Biochemist: The target is a metalloprotease from Brevibacterium, possibly just one domain of it: MNEQPADGFGHLLVERSGGIGGMLLVWEVDIDASTRRDDLGPRIAELPWSDNGQKDDSPQTTGADRFAYLIESRYGRVRFGESQMPPEWKQLVDDVREVAEPQRRQPG

The starting minibinder is: PPPPEPNLSRRQRRMLRRFERRAARERGLNVSFEDFYRQQVAQNGGYYSEEYLQEFFLVIVLGVTEDELFDFLAQ

A model of the two together, with the target as the first chain:
Amino acid sequence: MNEQPADGFGHLLVERSGGIGGMLLVWEVDIDASTRRDDLGPRIAELPWSDNGQKDDSPQTTGADRFAYLIESRYGRVRFGESQMPPEWKQLVDDVREVAEPQRRQPG
Amino acid sequence: PPPPEPNLSRRQRRMLRRFERRAARERGLNVSFEDFYRQQVAQNGGYYSEEYLQEFFLVIVLGVTEDELFDFLAQ
Repeated sequence: MNEQPADGFGHLLVERSGGIGGMLLVWEVDIDASTRRDDLGPRIAELPWSDNGQKDDSPQTTGADRFAYLIESRYGRVRFGESQMPPEWKQLVDDVREVAEPQRRQPG
Repeated sequence: PPPPEPNLSRRQRRMLRRFERRAARERGLNVSFEDFYRQQVAQNGGYYSEEYLQEFFLVIVLGVTEDELFDFLAQ
């Protein structure tokens, strides 16, 4: 099957970089196993993911933005500086952080 | 302007108070996050997020270890 591989929504990953001391934090949710599947799934499927056409060249750590976020799912991946995140993406990140525990990751 | 209340869990508030008391005992440093936060908002109009200010205060002002910072953030 087939025209859409979407019997499920897959995983959603949020990475925050730019922390003091270089600590990277990662939140990951298996949407299909989550109690929030019926809320998070449709929302990530409807978001405007960059597949190819969005060239966001904003530097990750400019002086105005301390944290930078990478958001990734089966539908695509986007990057935003903390102050440049559109409201629908910011709400998604807040919700993911409520339902998942962070893991730290080495930068690089 | 965003509300000035820190968004901290009960466990995070306990951990923060413990770190503050440790700094007072070991370094003579008498500071609180609440005063630091209010001063930062007054000085820079909310330019830095509360989350960033929490991390800055823990690491730079209080000098917590990387493990202590992660434990705090995971609460």

Structural biologist: All the structures and binding changes here come from computational prediction, not from laboratory measurement.

Biochemist: Binder Val59, in helix 3, rests against target Ile20. Is the Val59Gly candidate predicted to strengthen or weaken binding?

Structural biologist: Neither; predicted binding stays about the same. Glycine makes no lasting contact, and binder Tyr52 also leaves Ile20, so these contacts appear dispensable. The working design keeps valine.

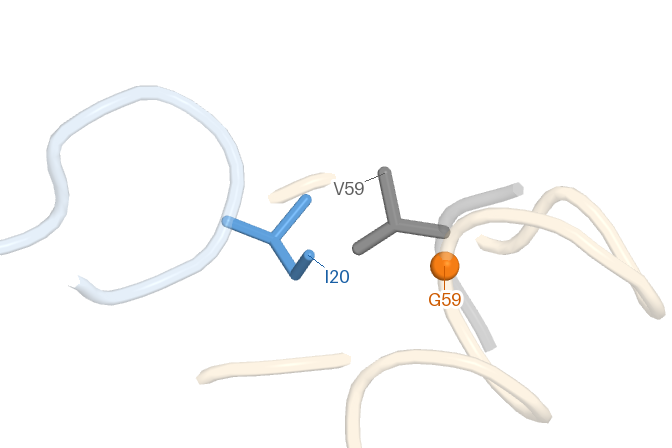
Val59Gly beside target Ile20, with the old side chain gray, the new one orange and target residues blue. These views use one predicted model apiece and draw its polar contacts as dashes; the text goes by what most predictions agree on, which may be fewer bonds.

Biochemist: In helix 4, binder Leu69 lies against target Met23. Would you categorise Leu69Ile as affinity-enhancing, reducing or neutral?

Structural biologist: Affinity-reducing, by prediction, with no reliable bound arrangement. Isoleucine is equally greasy but branches nearer the backbone, which may suit the helix or the fit against Met23 less well.

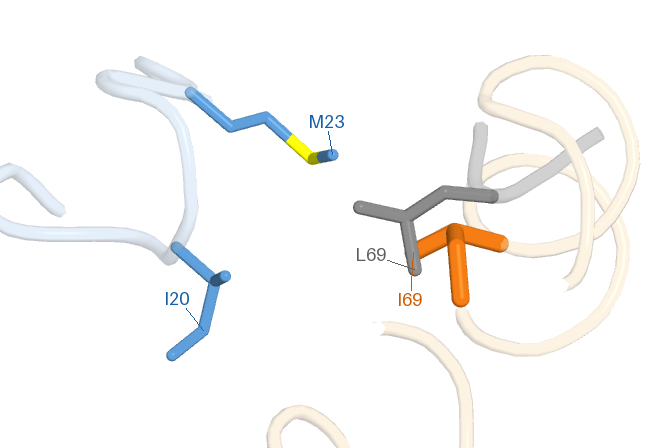
Leu69Ile with target Ile20 and Met23.

Biochemist: Binder Glu66, in the same helix, also touches target Met23. I'd welcome your opinion on whether Glu66Asn pushes affinity up or down.

Structural biologist: Up, the prediction says. Asn66 trades the Met23 contact for a hydrogen bond to target Arg104. A short, neutral amide seems well placed to meet that arginine. The change joins the working design.

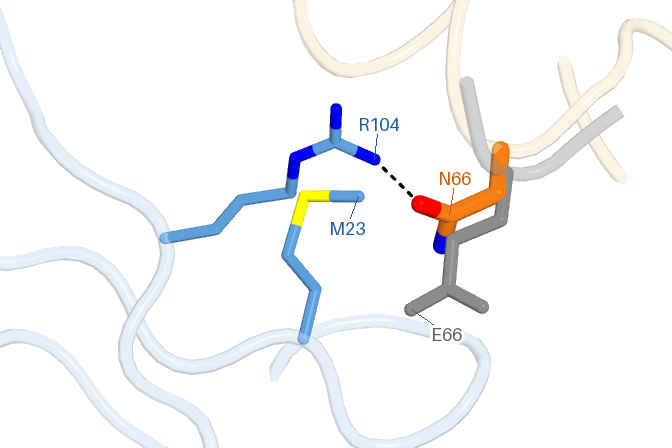
Glu66Asn with target Met23 and Arg104.

Biochemist: Binder Phe70, also in helix 4, nestles among target Met23, Leu25, Pro102, Gln103 and Arg104. Should Phe70Trp strengthen or weaken binding?

Structural biologist: It is predicted to weaken it. Tryptophan keeps those partners except Pro102, which binder Ala74 also loses, while binder Phe56 gains target Ile20. The larger ring probably shifts the helix away from the proline.

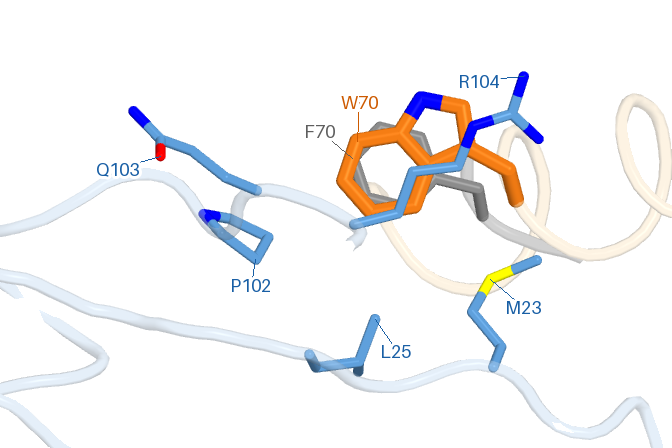
Phe70Trp with target Met23, Leu25, Pro102, Gln103 and Arg104.

Biochemist: Back to binder Leu69 and its contact with target Met23. How would you categorise Leu69Pro?

Structural biologist: Strongly affinity-reducing in the prediction, and no convincing complex emerges. Proline lacks the backbone hydrogen that a helix uses for bonding, so it likely distorts helix 4 besides removing leucine's contact.

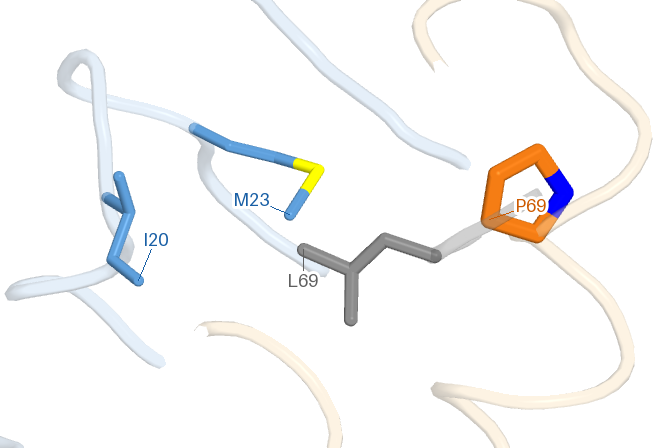
Leu69Pro with target Ile20 and Met23.

Biochemist: Binder Glu55, in helix 3, forms a salt bridge with target Arg16, hydrogen-bonds to the Ile20 backbone and touches Ile20 and Phe67. Does Glu55Tyr push affinity up or down?

Structural biologist: Far down, as modelled, leaving the binder's placement uncertain. Tyrosine has no charge to offer Arg16, and presumably cannot reproduce the carboxylate's hold on the target loop.

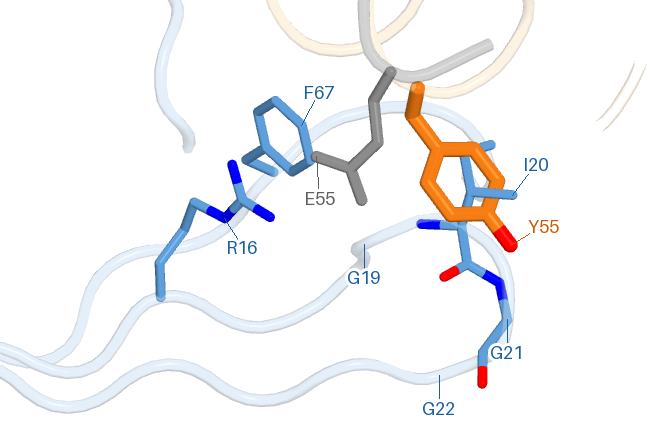
Glu55Tyr, overlaid on the earlier design's pose, with target Arg16, Gly19, Ile20, Gly21, Gly22 and Phe67.

Biochemist: Binder Ile60, further along helix 3, only grazes target Ile20. Is Ile60Lys predicted to strengthen or weaken binding?

Structural biologist: To weaken it greatly, with no dependable docking. So faint a contact hardly explains that. Perhaps the isoleucine supports the binder's own fold, or a charge is unwelcome beside hydrophobic Ile20.

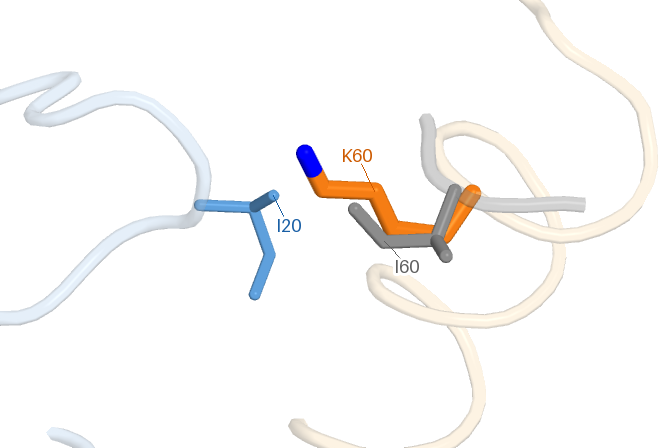
Ile60Lys with target Ile20.

Biochemist: Binder Glu51, in helix 3, makes salt bridges with target Arg16 and Arg97, hydrogen-bonds to Tyr69, touches Phe67 and sits near the like-charged Glu82. Which category fits Glu51Val?

Structural biologist: Affinity-reducing, according to the prediction. Valine retains only the Phe67 contact. Losing the attraction to both arginines apparently outweighs any relief from repulsion by Glu82.

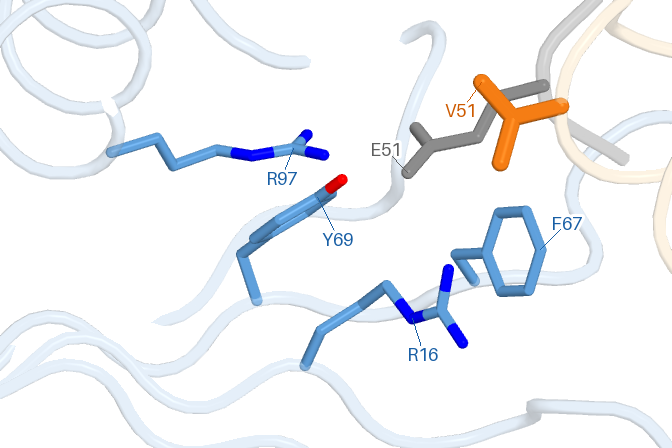
Glu51Val with target Arg16, Phe67, Tyr69 and Arg97.

Biochemist: Next door, binder Tyr52 lies against target Ile20, Asp65 and Phe67. What is your view of Tyr52Lys, up or down?

Structural biologist: Predicted affinity goes down. Lysine hydrogen-bonds to the backbone of target Gly18 and Ala64 and touches Asp65, Arg66 and Phe67, but loses Ile20. Binder Tyr47 also gains target Arg66, and binder Asn66 gains Met23. Even so, a broad ring seems to suit this surface better than a flexible, charged chain.

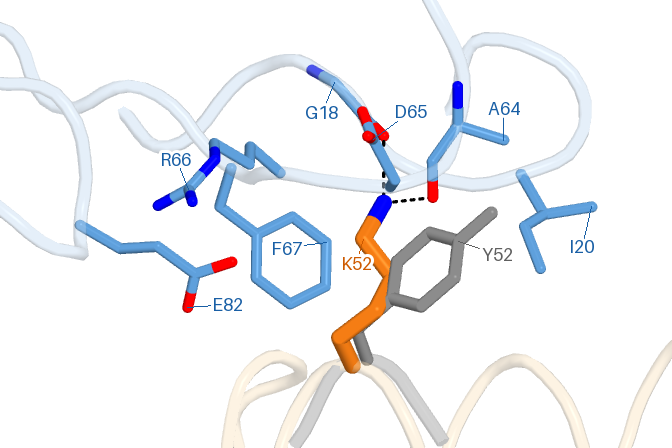
Tyr52Lys with target Gly18, Ile20, Ala64, Asp65, Arg66, Phe67 and Glu82.

Biochemist: Binder Glu51 again, bridging target Arg16 and Arg97 and contacting Phe67 and Tyr69. Should Glu51Asp strengthen or weaken binding?

Structural biologist: It is predicted to strengthen it. Aspartate keeps both salt bridges and the Phe67 contact, remains near Glu82 and gives up the Tyr69 bond. Binder Glu55 gains a hydrogen bond to the target Gly21 backbone and binder Phe56 meets Ile20, although Tyr52 leaves Phe67. The shorter acid may let helix 3 settle better against the loop. The working design now carries Asp51 and Asn66.

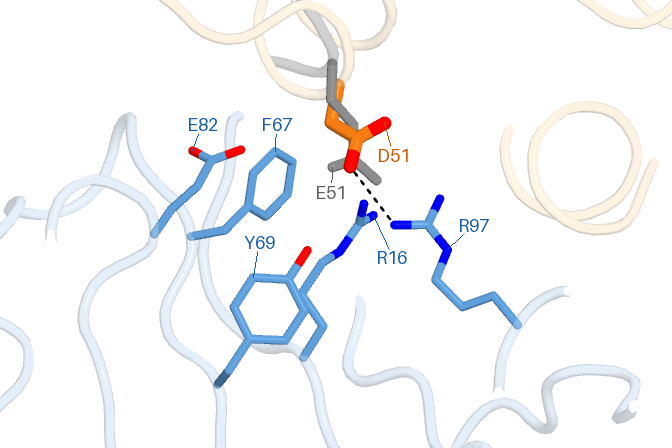
Glu51Asp with target Arg16, Phe67, Tyr69, Glu82 and Arg97.

Biochemist: Binder Glu55 now holds target Arg16 and the backbone of Ile20 and Gly21, while touching Ile20 and Phe67. Where would you class Glu55Gly?

Structural biologist: As heavily affinity-reducing in the model, which finds no trustworthy binding position. Glycine removes the whole side chain and may loosen the helix. Since tyrosine also fares badly, the carboxylate is probably what matters.

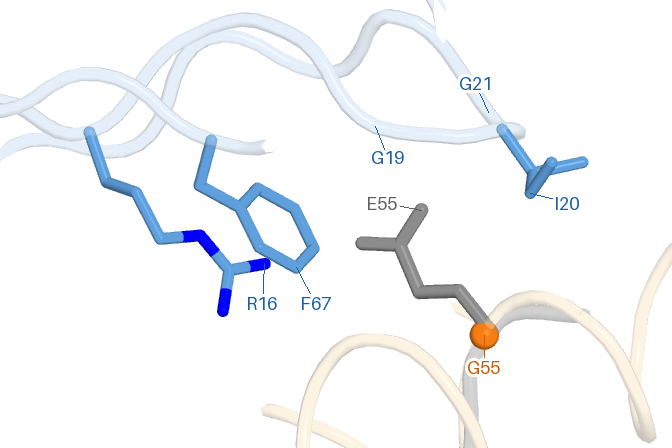
Glu55Gly, overlaid on the earlier design's pose, with target Arg16, Gly19, Ile20, Gly21 and Phe67.

Biochemist: Binder Asp51 pairs with target Arg16 and Arg97 and touches Phe67, close to Glu82. Which way does Asp51Phe push affinity?

Structural biologist: Sharply down, by prediction. The ring touches only Phe67. Binder Tyr52 regains that residue too, but Glu55 loses its bond to target Gly21. As with valine, a hydrocarbon seems a poor substitute for an acid between two arginines.

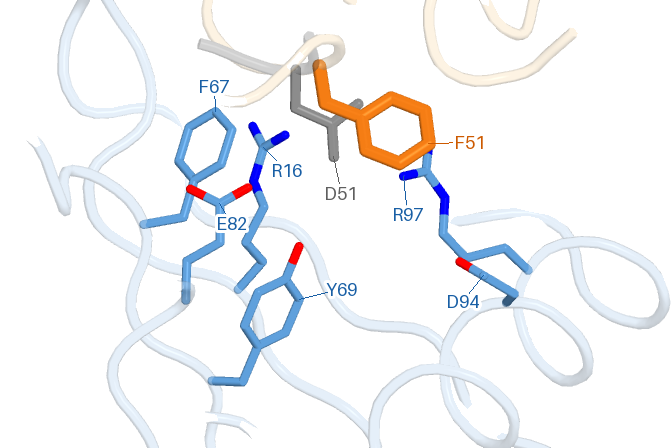
Asp51Phe with target Arg16, Phe67, Tyr69, Glu82, Asp94 and Arg97.

Biochemist: Binder Ser32 sits in a loop, with no persistent target contact. Is Ser32Thr expected to strengthen or weaken binding?

Structural biologist: It is expected to weaken it. Threonine makes no lasting contact either, so the interface offers no explanation. The extra methyl group might disturb the binder's loop.

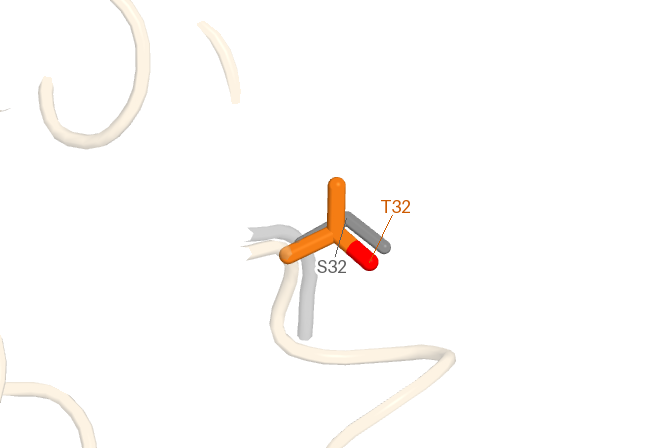
Ser32Thr, with no target residue near enough to draw.

Biochemist: Binder Met15, in helix 1, likewise has no regular partner on the target. Is Met15Leu enhancing, reducing or neutral?

Structural biologist: Affinity-enhancing, as computed. Leucine also stays clear of the target, so contacts don't account for the gain. It favors helices and could steady the fold, but that is conjecture. Leu15 enters the working design.

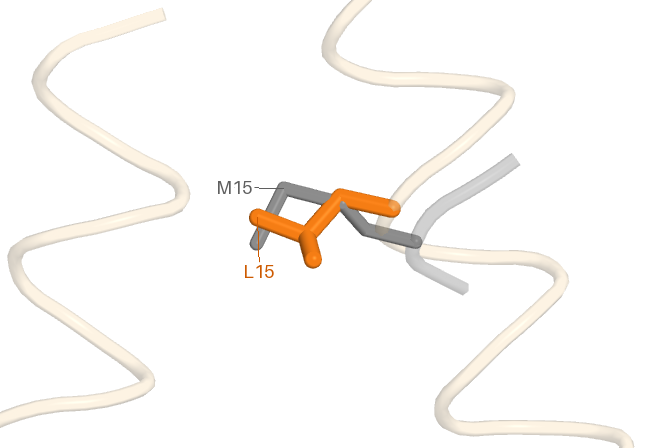
Met15Leu, with no target residue close enough to show.

Biochemist: Binder Ser49, in the loop before helix 3, hydrogen-bonds to target Glu82. Do you expect Ser49Thr to move affinity up or down?

Structural biologist: A long way down, in the prediction. Threonine keeps the hydrogen bond and also presses against Glu82. The contacts alone don't explain so large a loss, though the added methyl may crowd a tight spot.

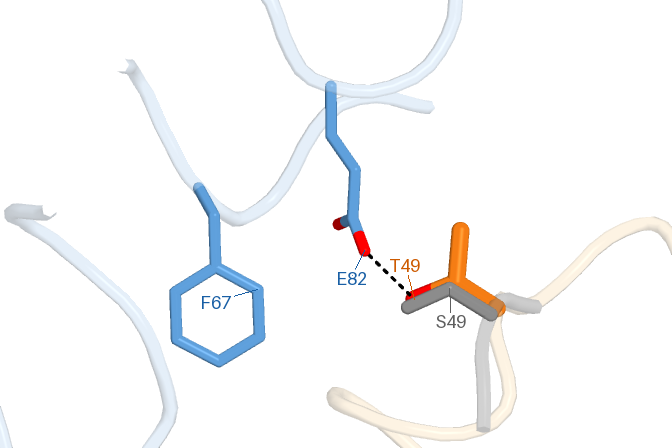
Ser49Thr with target Phe67 and Glu82.

Biochemist: Binder Asn66 has its hydrogen bond to target Arg104. Would Asn66Leu strengthen or weaken binding?

Structural biologist: It is predicted to weaken it severely. Leucine touches target Gly21 and Met23 instead. Binder Tyr52 regains Phe67, but Asp51 parts from target Arg16 and Glu82, and Glu55 loses its Gly21 bond. Swapping the polar link for a greasy contact seems to unsettle helix 3 as well.

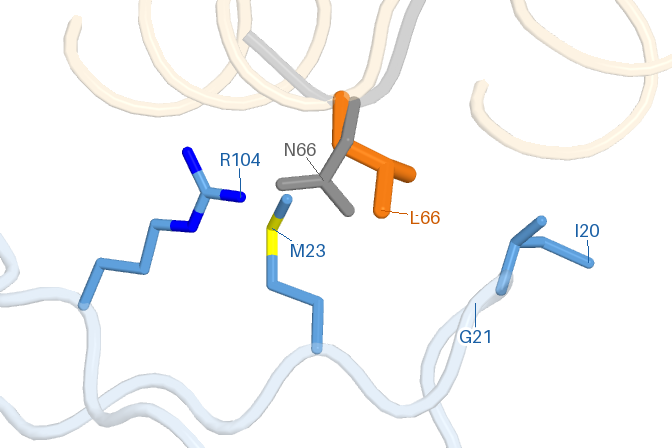
Asn66Leu with target Ile20, Gly21, Met23 and Arg104.

Biochemist: Returning to binder Ser49, hydrogen-bonded to target Glu82, how would you categorise Ser49Asp?

Structural biologist: Strongly affinity-reducing, as predicted. Aspartate lies against Glu82 without the hydrogen bond, and binder Asp51 is no longer near that glutamate. The acids probably repel, and, taken with threonine, this suggests the site needs a very small hydrogen-bond donor.

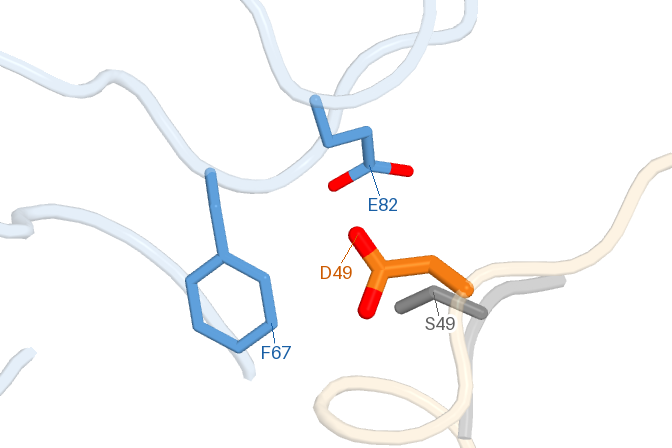
Ser49Asp with target Phe67 and Glu82.

Biochemist: Binder Asp67, in helix 4, forms a salt bridge with target Arg104. What is your opinion of Asp67Leu, up or down?

Structural biologist: Steeply down, in the model. Leucine finds no stable partner, and binder Asn66 also loses Arg104, touching target Met23 instead. The aspartate may hold the arginine where the asparagine can reach it.

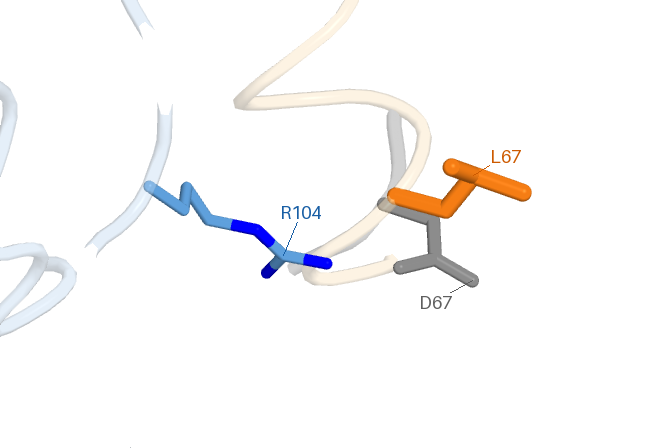
Asp67Leu with target Arg104.

Biochemist: Which design comes out best overall?

Structural biologist: The one carrying Met15Leu, Glu51Asp and Glu66Asn. It is predicted to bind far better than the start, with a confidently modelled interface: PPPPEPNLSRRQRRLLRRFERRAARERGLNVSFEDFYRQQVAQNGGYYSEDYLQEFFLVIVLGVTNDELFDFLAQ

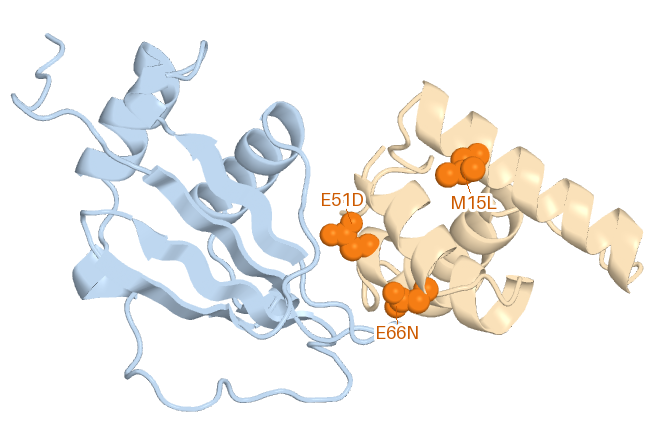
The final complex, with the target pale blue, the binder pale orange and side chains that differ from the start as orange spheres.

Biochemist: So what does this target want from a binder?

Structural biologist: The predictions favor acids facing its arginines. In helix 3, that means Asp51, in preference to glutamate, between target Arg16 and Arg97, and Glu55 joining Arg16 to the backbone of Ile20 and Gly21. In helix 4, binder Asp67 and the small amide of Asn66 share target Arg104. Binder position 49 does best with serine's compact hydroxyl against target Glu82.

They also favor closely fitted hydrophobic surfaces. Binder Tyr52, Phe56, Val59 and Ile60 gather around target Ile20, although Val59 appears expendable. Binder Leu69 and Phe70 cover target Met23, with Phe70 and Leu73 reaching Leu25, and Phe70 and Ala74 reaching Pro102. Away from the interface, binder Leu15 and Ser32 are preferred for reasons that remain unclear.

The predictions argue against losing the acids at binder positions 51, 55 and 67, and against leucine at 66, lysine at 52 or 60, proline at 69 and an acid at 49. Even similar side chains need caution, since threonine at 49, isoleucine at 69 and tryptophan at 70 all lower predicted binding.